Editing a nanobody against a SnoaL-like protein

The target, a SnoaL-like domain-containing protein from Massilia, or possibly one domain of it: MVYTHCLIDNKIRRTRIVVTTSTASKQIEVEVLDAFEALVEASKALDADRYFAYFDKEKFTGLSADGKAWQSIKNLEDVIGPGFAAVDKIVSLEFYNVKVTVINQATAILVNEFKQTILLKDKSLVKQAGGGTQVWSRCEDAWKLVSISASDASERGDVVF

The starting nanobody, 121 residues long: QVQLVESGGGLVQAGGSLRLSCAASGFTFIIIMMHWYRQAPGKEREWVAAIEPVGGGTHYADSVKGRFTISRDNAKNTVYLQMNSLKPEDTAVYYCNVDAFFLLISGADYWGQGTQVTVSA

Modelled complex:
């Protein structure tokens, strides 16, 4: 099966009015934040298999921090594997200014800023800051990340670690 | 701000040797690969060699295997390219490049300004 059906309700043909409430939108926001938090925990564990479990590998696209378009999950895999292998441990990782915008029952956008301090296996410390936009899509009752666009905070002289 | 500063270029006779250096500073990124590239006038930039920061694995283009050696001094955050048995076709601007990793998002690559190597017959 090349394509999994996501949130298609053919019962709409029976003229049913579906009212989307603020409670339904809040529930989606919570679900996306929970998925994002789980992805962050997989990153902290340096567990690439667990990390990629939160991605839609067939639909994934993105932008690298230097503005190159990524046509597939392969581009991300080529960075994450070596990247996790270079890290000894994550000393600190903070996300802030996190906002989820619910687009519909199956789509949400998450924006964030982050800063982190990382100890590399060669014993050097690296301090990084940036931000990103994530597109999350629900397929078969699981939220999967379908796109990431990232940016480096090098233009912001006000980042304090 | 990340800075990559190449040095060691110059004019050398065919059969000679040069050692290029690339000093890296200001990293706000996790470096996952360091490369040398070169570009001759009127030609596309071509990959020359790479070194993995962990484990020290080295990789070379076929055109330079056996003549060029890439190495790294982790204490100085410096990558070297030892170029032996130089040929006129090695004449080019040589660029240092690093691939960087961001934890949850992606990578970026950074380039030095280049150092000229000229090999005379």
């Amino acid at each position: 099966m090349v394509y999994t059906h996501c949130l298609i309700d053919n019962k709409i043909r029976r003229t049913r009015i579906v009212v989307t409430t603020s409670t339904a939108s809040k529930q989606i926001e919570v679900e996306v934040l929970d998925a994002f938090e789980a992805l962050v925990e997989a990153s902290k564990a340096l567990d690439a298999d667990r990390y990629f479990a939160y991605f839609d590998k067939e639909k994934f696209t993105g932008l690298s921090a230097d503005g190159k378009a990524w046509q597939s999950i392969k581009n991300l895999e080529d960075v994450i594997g070596p990247g996790f292998a270079a890290v000894d441990k994550i000393v600190s990782l903070e996300f802030y200014n996190v906002k989820v915008t619910v687009i519909n029952q199956a789509t949400a956008i998450l924006v964030n800023e982050f800063k982190q301090t990382i100890l590399l296996k060669d014993k050097s410390l690296v301090k990084q800051a940036g931000g990103g936009t994530q597109v999350w899509s629900r397929c078969e009752d699981a939220w999967k990340l379908v796109s990431i666009s990232a940016s480096d905070a090098s233009e912001r002289g006000d980042v304090v670690f | 701000q990340v800075q990559l500063v190449e040095s060691g270029g110059g004019l050398v006779q065919a059969g000679g040797s040069l050692r290029l250096s690339c000093a890296a500073s200001g990293f706000t990124f996790i470096i996952i690969m360091m490369h040398w590239y070169r570009q001759a006038p009127g030609k596309e930039r071509e990959w020359v060699a790479a070194i993995e920061p962990v484990g020290g694995g080295t990789h070379y283009a076929d055109s330079v295997k056996g003549r060029f050696t890439i190495s790294r001094d982790n204490a100085k955050n410096t990558v070297y390219l030892q170029m032996n048995s130089l040929k006129p076709e090695d004449t080019a601007v040589y660029y240092c490049n690093v691939d960087a990793f961001f934890l949850l998002i992606s990578g970026a690559d950074y380039w030095g300004q280049g150092t000229q190597v000229t090999v005379s017959a």

The site combines a helical stretch of the target, from N75 to A86, with strand residues such as F95, F114 and Q116. Its hydrophobic side chains sit among polar ones, including D66, D78, K121 and D152. Both chains are numbered sequentially, with no antibody scheme. All structures and binding outcomes here were computed, not measured. A script chose the edits, always to the nanobody and always on the best design so far. The starting design could not be placed on the target with confidence.

The first step combined G55->I in CDR2 with I105->L in CDR3, and the pair was predicted to improve binding. A pose emerged in which I55 lay against the target's K121, and L105 against its F114 and G131. Isoleucine offers a nonpolar surface that glycine lacks, which could suit the hydrocarbon stem of a lysine. Both edits were kept, though their shares could not be separated.

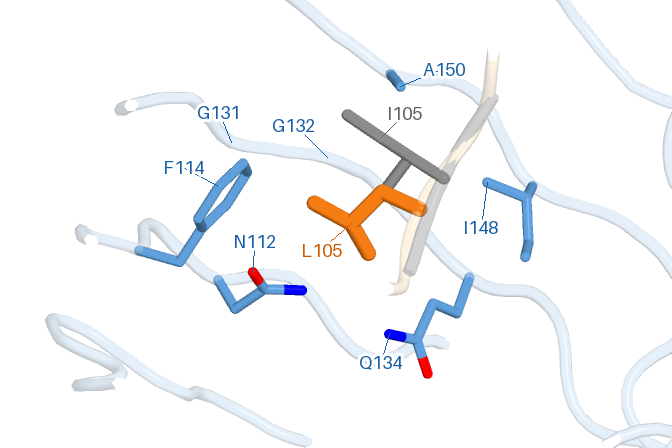
I105->L near the target's F114 and G131, with the old side chain gray, the new one orange and target residues blue. Only one of the repeated predictions is pictured each time, with dashes for its possible hydrogen bonds; the discussion ignores those that don't recur across predictions.

Next came I32->V in CDR1 and D99->L in CDR3. In the predictions, this form performed far better than the best design so far. The smaller V32 still rested on the target's P82 and G83 but gave up V79. D99 had made no consistent contact, while L99 grazed the target's D78. Removing a negative charge near that aspartate may have helped, although the valine could also have contributed. Both were carried forward.

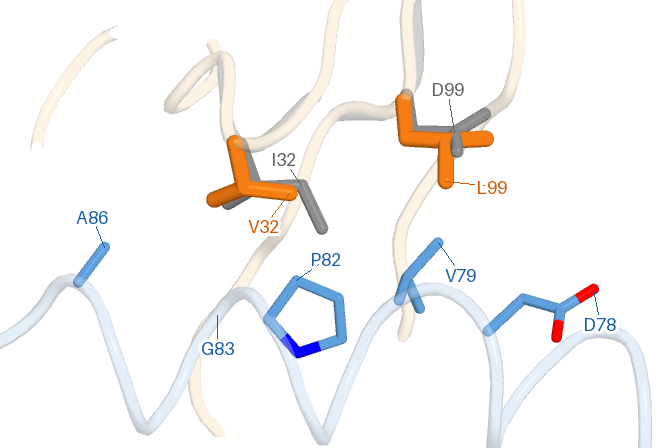
I32->V and D99->L beside the target's D78, V79, P82 and G83.

With L105->I, a return to the starting residue, predicted affinity fell sharply. Leucine had packed against the target's F114, whereas isoleucine met I148 and A150. The nanobody's F102 also left the target's A65, and its D109 lost a backbone hydrogen bond to K68. Isoleucine has the same atoms as leucine but branches closer to the backbone, and that shape apparently seated the loop less well. Leucine stayed.

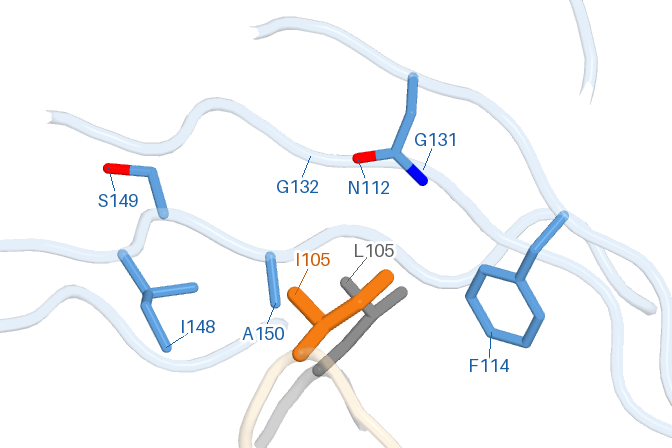
L105->I among the target's F114, I148 and A150.

F29->W in CDR1 and Y110->N in CDR3 left predicted binding about unchanged. Phenylalanine had touched the target's A65 and D152, while tryptophan lay on A65 and D66 and hydrogen bonded to D152. Y110 had packed on the target's D66, but N110 only brushed D66 and K68. With other contacts appearing and disappearing nearby, gains and losses may have cancelled. Neither edit was adopted.

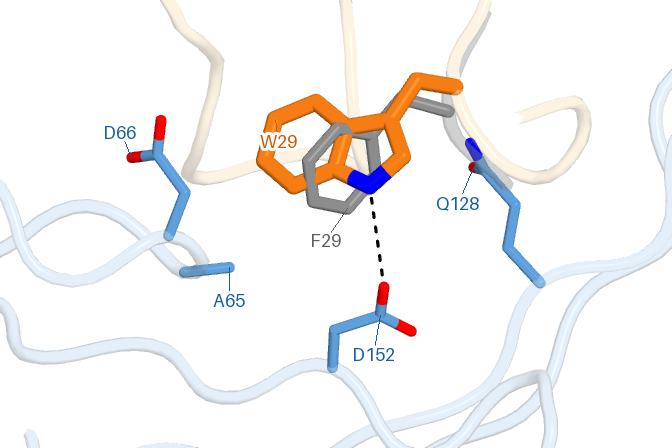
F29->W near the target's A65, D66 and D152.

The following step made three CDR3 edits, F102->N, L104->M and S106->G, which together were predicted to improve binding. F102 had covered the target's A65, F114, Q128 and D152, whereas N102 lightly touched F114, Q116 and Q128. L104 had met the target's L39, V40, S43, Y51 and F95; the more flexible M104 settled against L93, F95 and F114. Position 106 made only light contacts before and after. Elsewhere, the nanobody's L103 reached S43, its L105 reached D152, and its Y110 hydrogen bonded to D66. The loop seems to have found a better overall fit, and all three edits were retained.

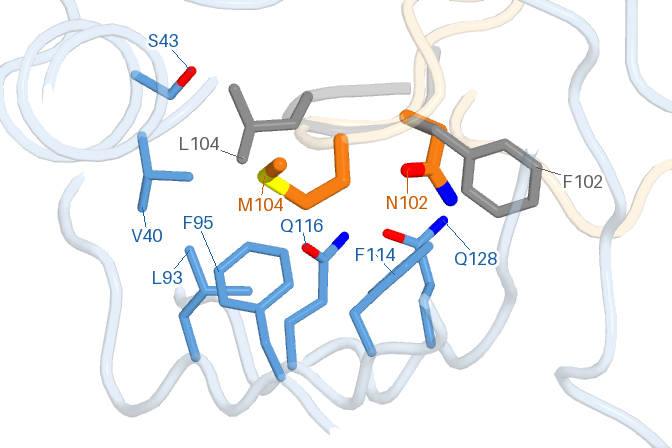
L104->M and F102->N with the target's L93, F95, F114 and Q116.

The form with I55->F and L103->M was predicted to perform far worse than the best design so far. F55 added the target's A85 and A86 to the existing K121 contact, but neighboring V54 lost the target's L120. M103 kept the target's S43, F84 and I90 while losing leucine's contacts with Q116 and I118. Either the bulky ring or the looser methionine fit could have been responsible, and both were dropped.

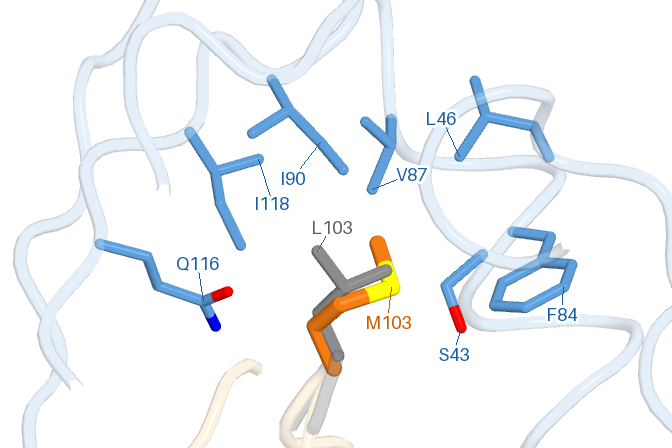
L103->M among the target's S43, F84, I90 and I118.

For T28->G in CDR1 with L99->T, predicted affinity went down. T28 had hydrogen bonded to the target's D152 and packed on E155, and glycine replaced these contacts with a backbone hydrogen bond to Q128. The shorter T99 held the target's V79 but no longer reached D78. Each edit removed side chain contact, so either might explain the decline. The pair was discarded.

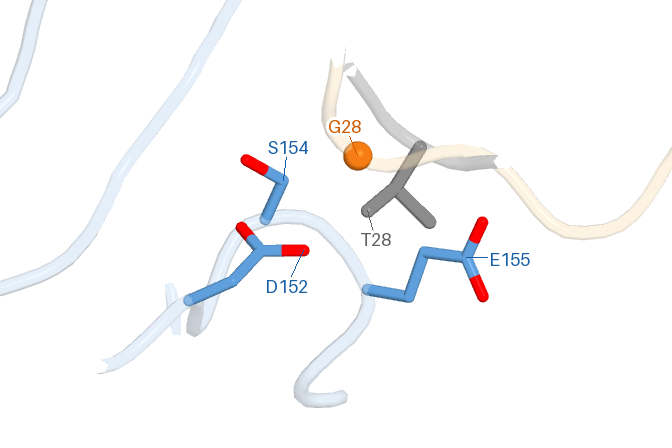
T28->G near the target's D152, S154 and E155.

F29->Q on its own strengthened modelled binding. Where phenylalanine had packed on the target's A65 and D152, glutamine just skimmed Q128 and D152. Over in CDR3, the backbone of G107 gained a hydrogen bond to the target's W70. An aromatic ring was evidently not essential here, and an amide may sit more comfortably beside these polar residues. Glutamine was carried forward.

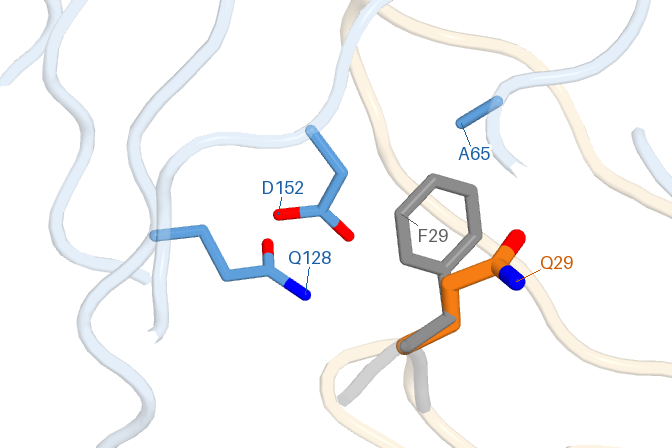
F29->Q beside the target's A65, Q128 and D152.

Two CDR1 edits, G26->I and V32->L, were predicted to impair binding severely. Glycine had made no regular contact, and I26 merely grazed the target's E155. L32 met the same P82 and G83 as valine. However, the nanobody's M33 lost P82, its I55 lost K121, and the bond from G107 to W70 disappeared. Extra bulk against the helix, or the loss of a flexible glycine, may have shifted the loops. Neither edit was kept.

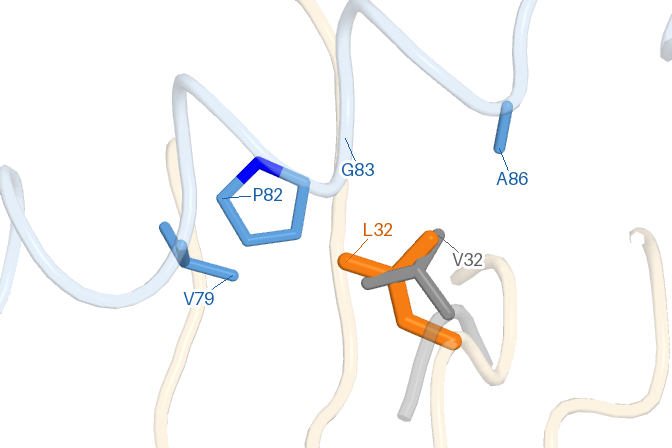
V32->L against the target's P82 and G83.

Combining I30->Y, F101->I and G107->V gave a form predicted to perform far worse than the best design so far. Y30 kept isoleucine's partners on the target, L120 and V126, and added I118 and a hydrogen bond to the G83 backbone. I101 stayed on the target's helix and made a backbone bond to Q128, but lost the ring's contact with F84. V107 traded glycine's bond to W70 for one to S64 and touched V79. Meanwhile, the nanobody's N102 lost a hydrogen bond to Q116, and its L103 left S43. The new contacts apparently failed to repay the disruption, and all three edits were set aside.

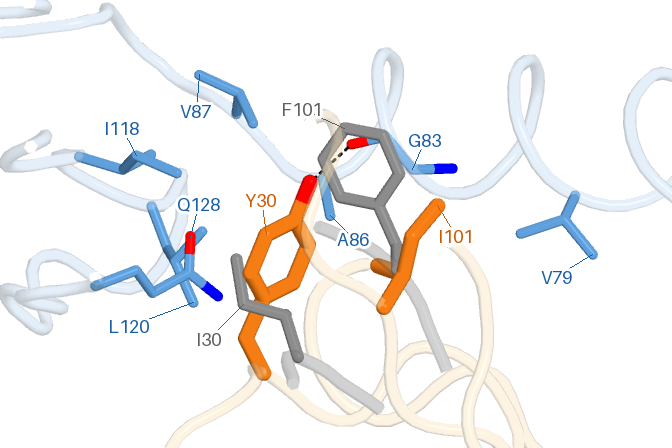
I30->Y and F101->I near the target's V79, G83, I118 and L120.

With L99->R and L103->R, predicted affinity dropped steeply. R99 kept leucine's contact with the target's V79 and formed a salt bridge with D78. R103, however, left the pocket made by the target's S43, F84, I90 and I118, and only brushed Q116 and Q128. Putting a charge at a largely hydrophobic spot is the likelier cause, although the pairing hid whatever R99 was worth alone. Both leucines stayed.

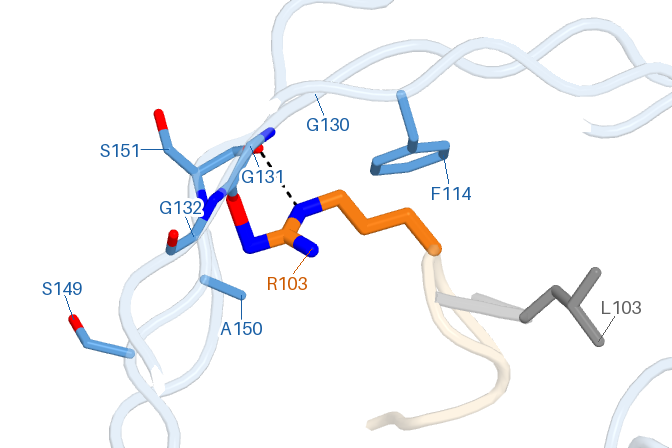
L103->R near the target's F114, G131 and A150, with the old binder laid onto the new pose.

I55->E together with L103->M weakened predicted binding. Despite its opposite charge, E55 formed no salt bridge with the target's K121, and moved from that residue to A85. M103 met the target's F84, V87, I90 and Q116 but lost S43 and I118, and the bond from N102 to Q116 broke. Methionine had now missed I118 in both of its appearances, suggesting a poorer fit, though each time position 55 had changed too. The edits were dropped.

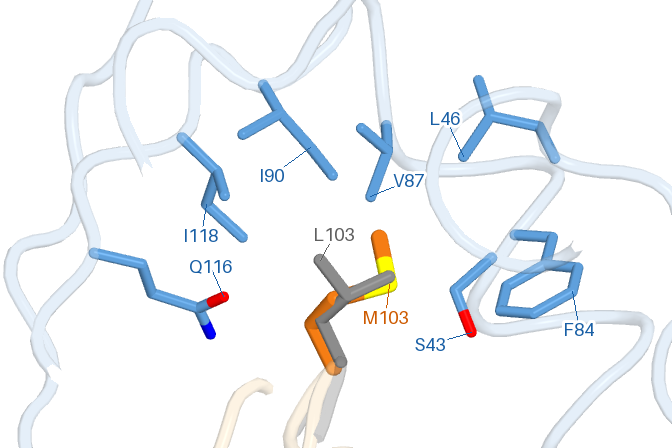
L103->M with the target's F84, V87, I90 and Q116.

F101->N and L103->F were predicted to impair binding. N101 hydrogen bonded to the target's V79 backbone and, through its own backbone, to Q128, but gave up the ring's packing on I80, G83 and F84. F103 kept all of leucine's partners and added the target's L46 and V87, while neighboring M104 shifted off L93 toward L39 and V40. Uncovering the helix or crowding the pocket may have outweighed the additions. Neither edit went forward.

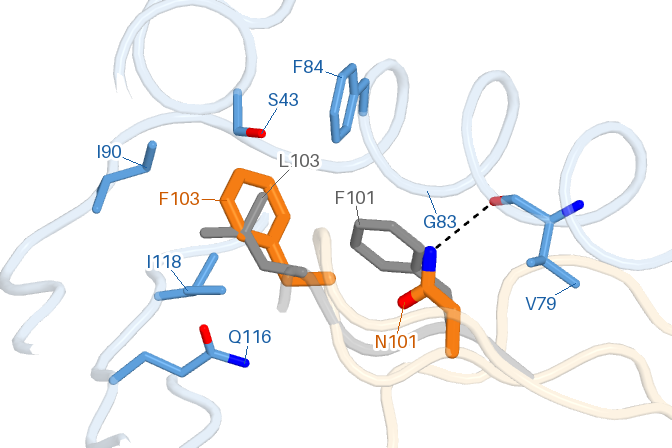
L103->F and F101->N among the target's S43, V79, F84 and I90.

The form with P53->V in CDR2 and L99->Y was predicted to perform better than the best design so far. Position 53 had no lasting target contact with either residue. Tyrosine covered the target's D78 as well as V79, where leucine had by then touched only V79. The nanobody's V32 gained A86, and its I55 moved from K121 to A85 and A86. A broad, uncharged ring plausibly suits this helix, but replacing proline may also have let CDR2 settle. Both were kept.

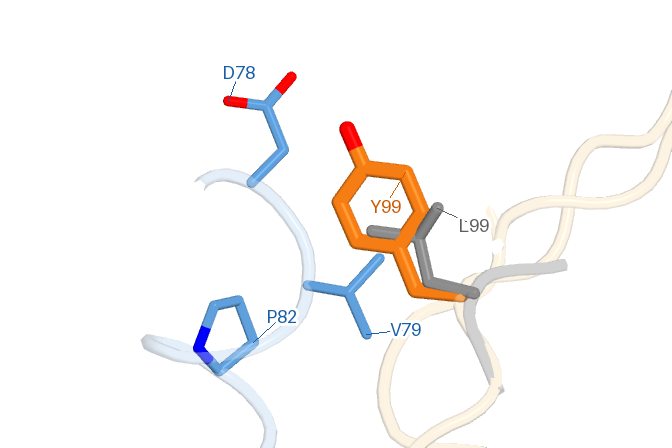
L99->Y beside the target's D78, V79 and P82.

For Y99->P with N102->F, predicted affinity went down a long way. Proline lost tyrosine's contact with the target's D78 and scarcely reached V79. F102 returned to the target's A65, F114, Q128 and D152 at the cost of asparagine's hydrogen bond to Q116. The nanobody's T28 also lost a backbone bond to Q128. Proline's rigidity or the lost polar contacts could account for this, and the pair was discarded.

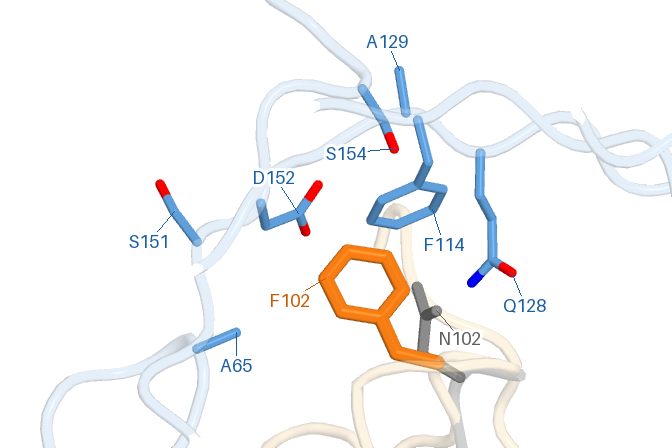
N102->F near the target's A65, F114, Q128 and D152.

I30->L and V32->N greatly weakened modelled binding. I30 had packed on the target's L120 and V126, and V32 on its P82, G83 and A86. Afterward there was no reliable pose, so no new contacts could explain the result. A polar amide may suit that nonpolar stretch of helix poorly, but leucine's different shape could matter too. Neither was adopted.

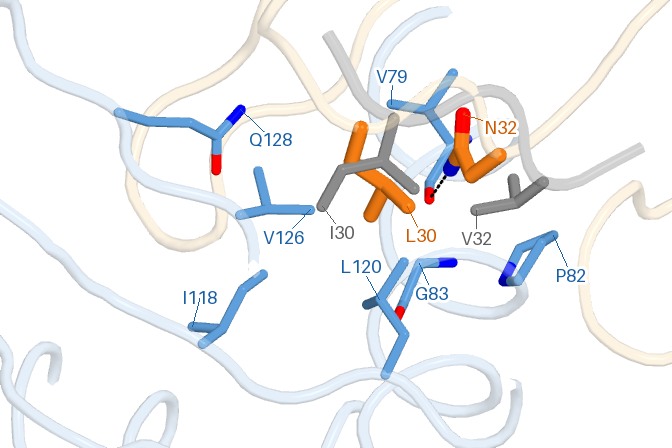
V32->N and I30->L with the target's P82, G83, L120 and V126.

Y99->E was predicted to impair binding. Tyrosine's packing on the target's D78 and V79 gave way to glancing contacts with those residues and P82. The nanobody's V32 also lost A86, and its V54 lost K121. Glutamate removed the ring and put a negative charge near D78, both plausible costs. Tyrosine stayed.

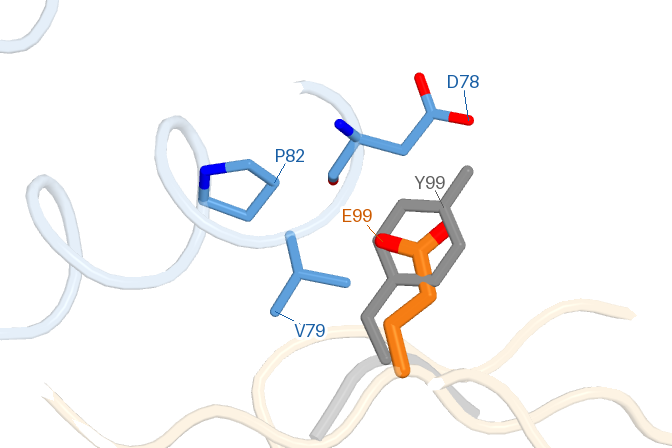
Y99->E beside the target's D78, V79 and P82.

The best design overall carried F29->Q, I32->V, P53->V, G55->I, D99->Y, F102->N, L104->M, I105->L and S106->G. It had a confidently modelled interface and was predicted to bind far better than the start.

Its sequence: QVQLVESGGGLVQAGGSLRLSCAASGFTQIIVMMHWYRQAPGKEREWVAAIEVVIGGTHYADSVKGRFTISRDNAKNTVYLQMNSLKPEDTAVYYCNVYAFNLMLGGADYWGQGTQVTVSA

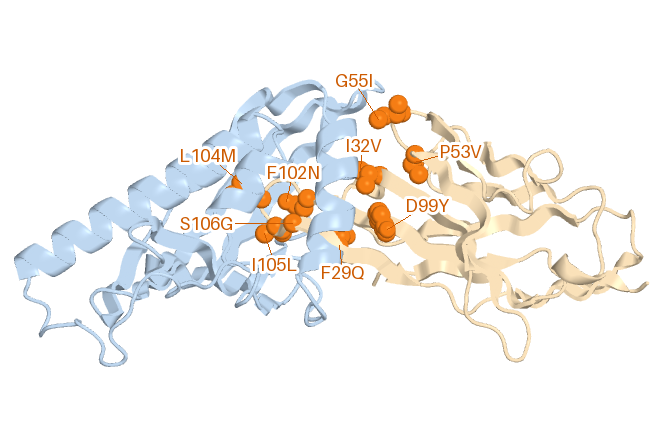
The whole final complex, with the target pale blue, the nanobody pale orange and side chains that differ from the start as orange spheres.

For this target, the predictions favor a hydrophobic CDR3 with well-matched shapes. The nanobody's F101 covers the target's I80, G83 and F84, its L103 fills the pocket by F84, I90 and I118, its M104 meets L93, F95 and F114, and its L105 lies on F114 and A150. Around that core, they favor tyrosine at 99 over the target's D78 and V79, and compact nonpolar residues at 30, 32, 54 and 55 against the helix and the region around L120.

Polar contacts complete the modelled interface. The nanobody's T28 hydrogen bonds to the target's D152 and Q128, N102 to Q116, the G107 backbone to W70, and Y110 to D66, while framework K76 forms a salt bridge with D122.

The clearest predicted preferences, each from a single edit, are leucine over isoleucine at 105, glutamine over phenylalanine at 29, and tyrosine over glutamate at 99. With less certainty, because the edits came in groups, the predictions argue against replacing L103, especially with a charged residue, removing the ring at 101, or making position 32 larger or polar.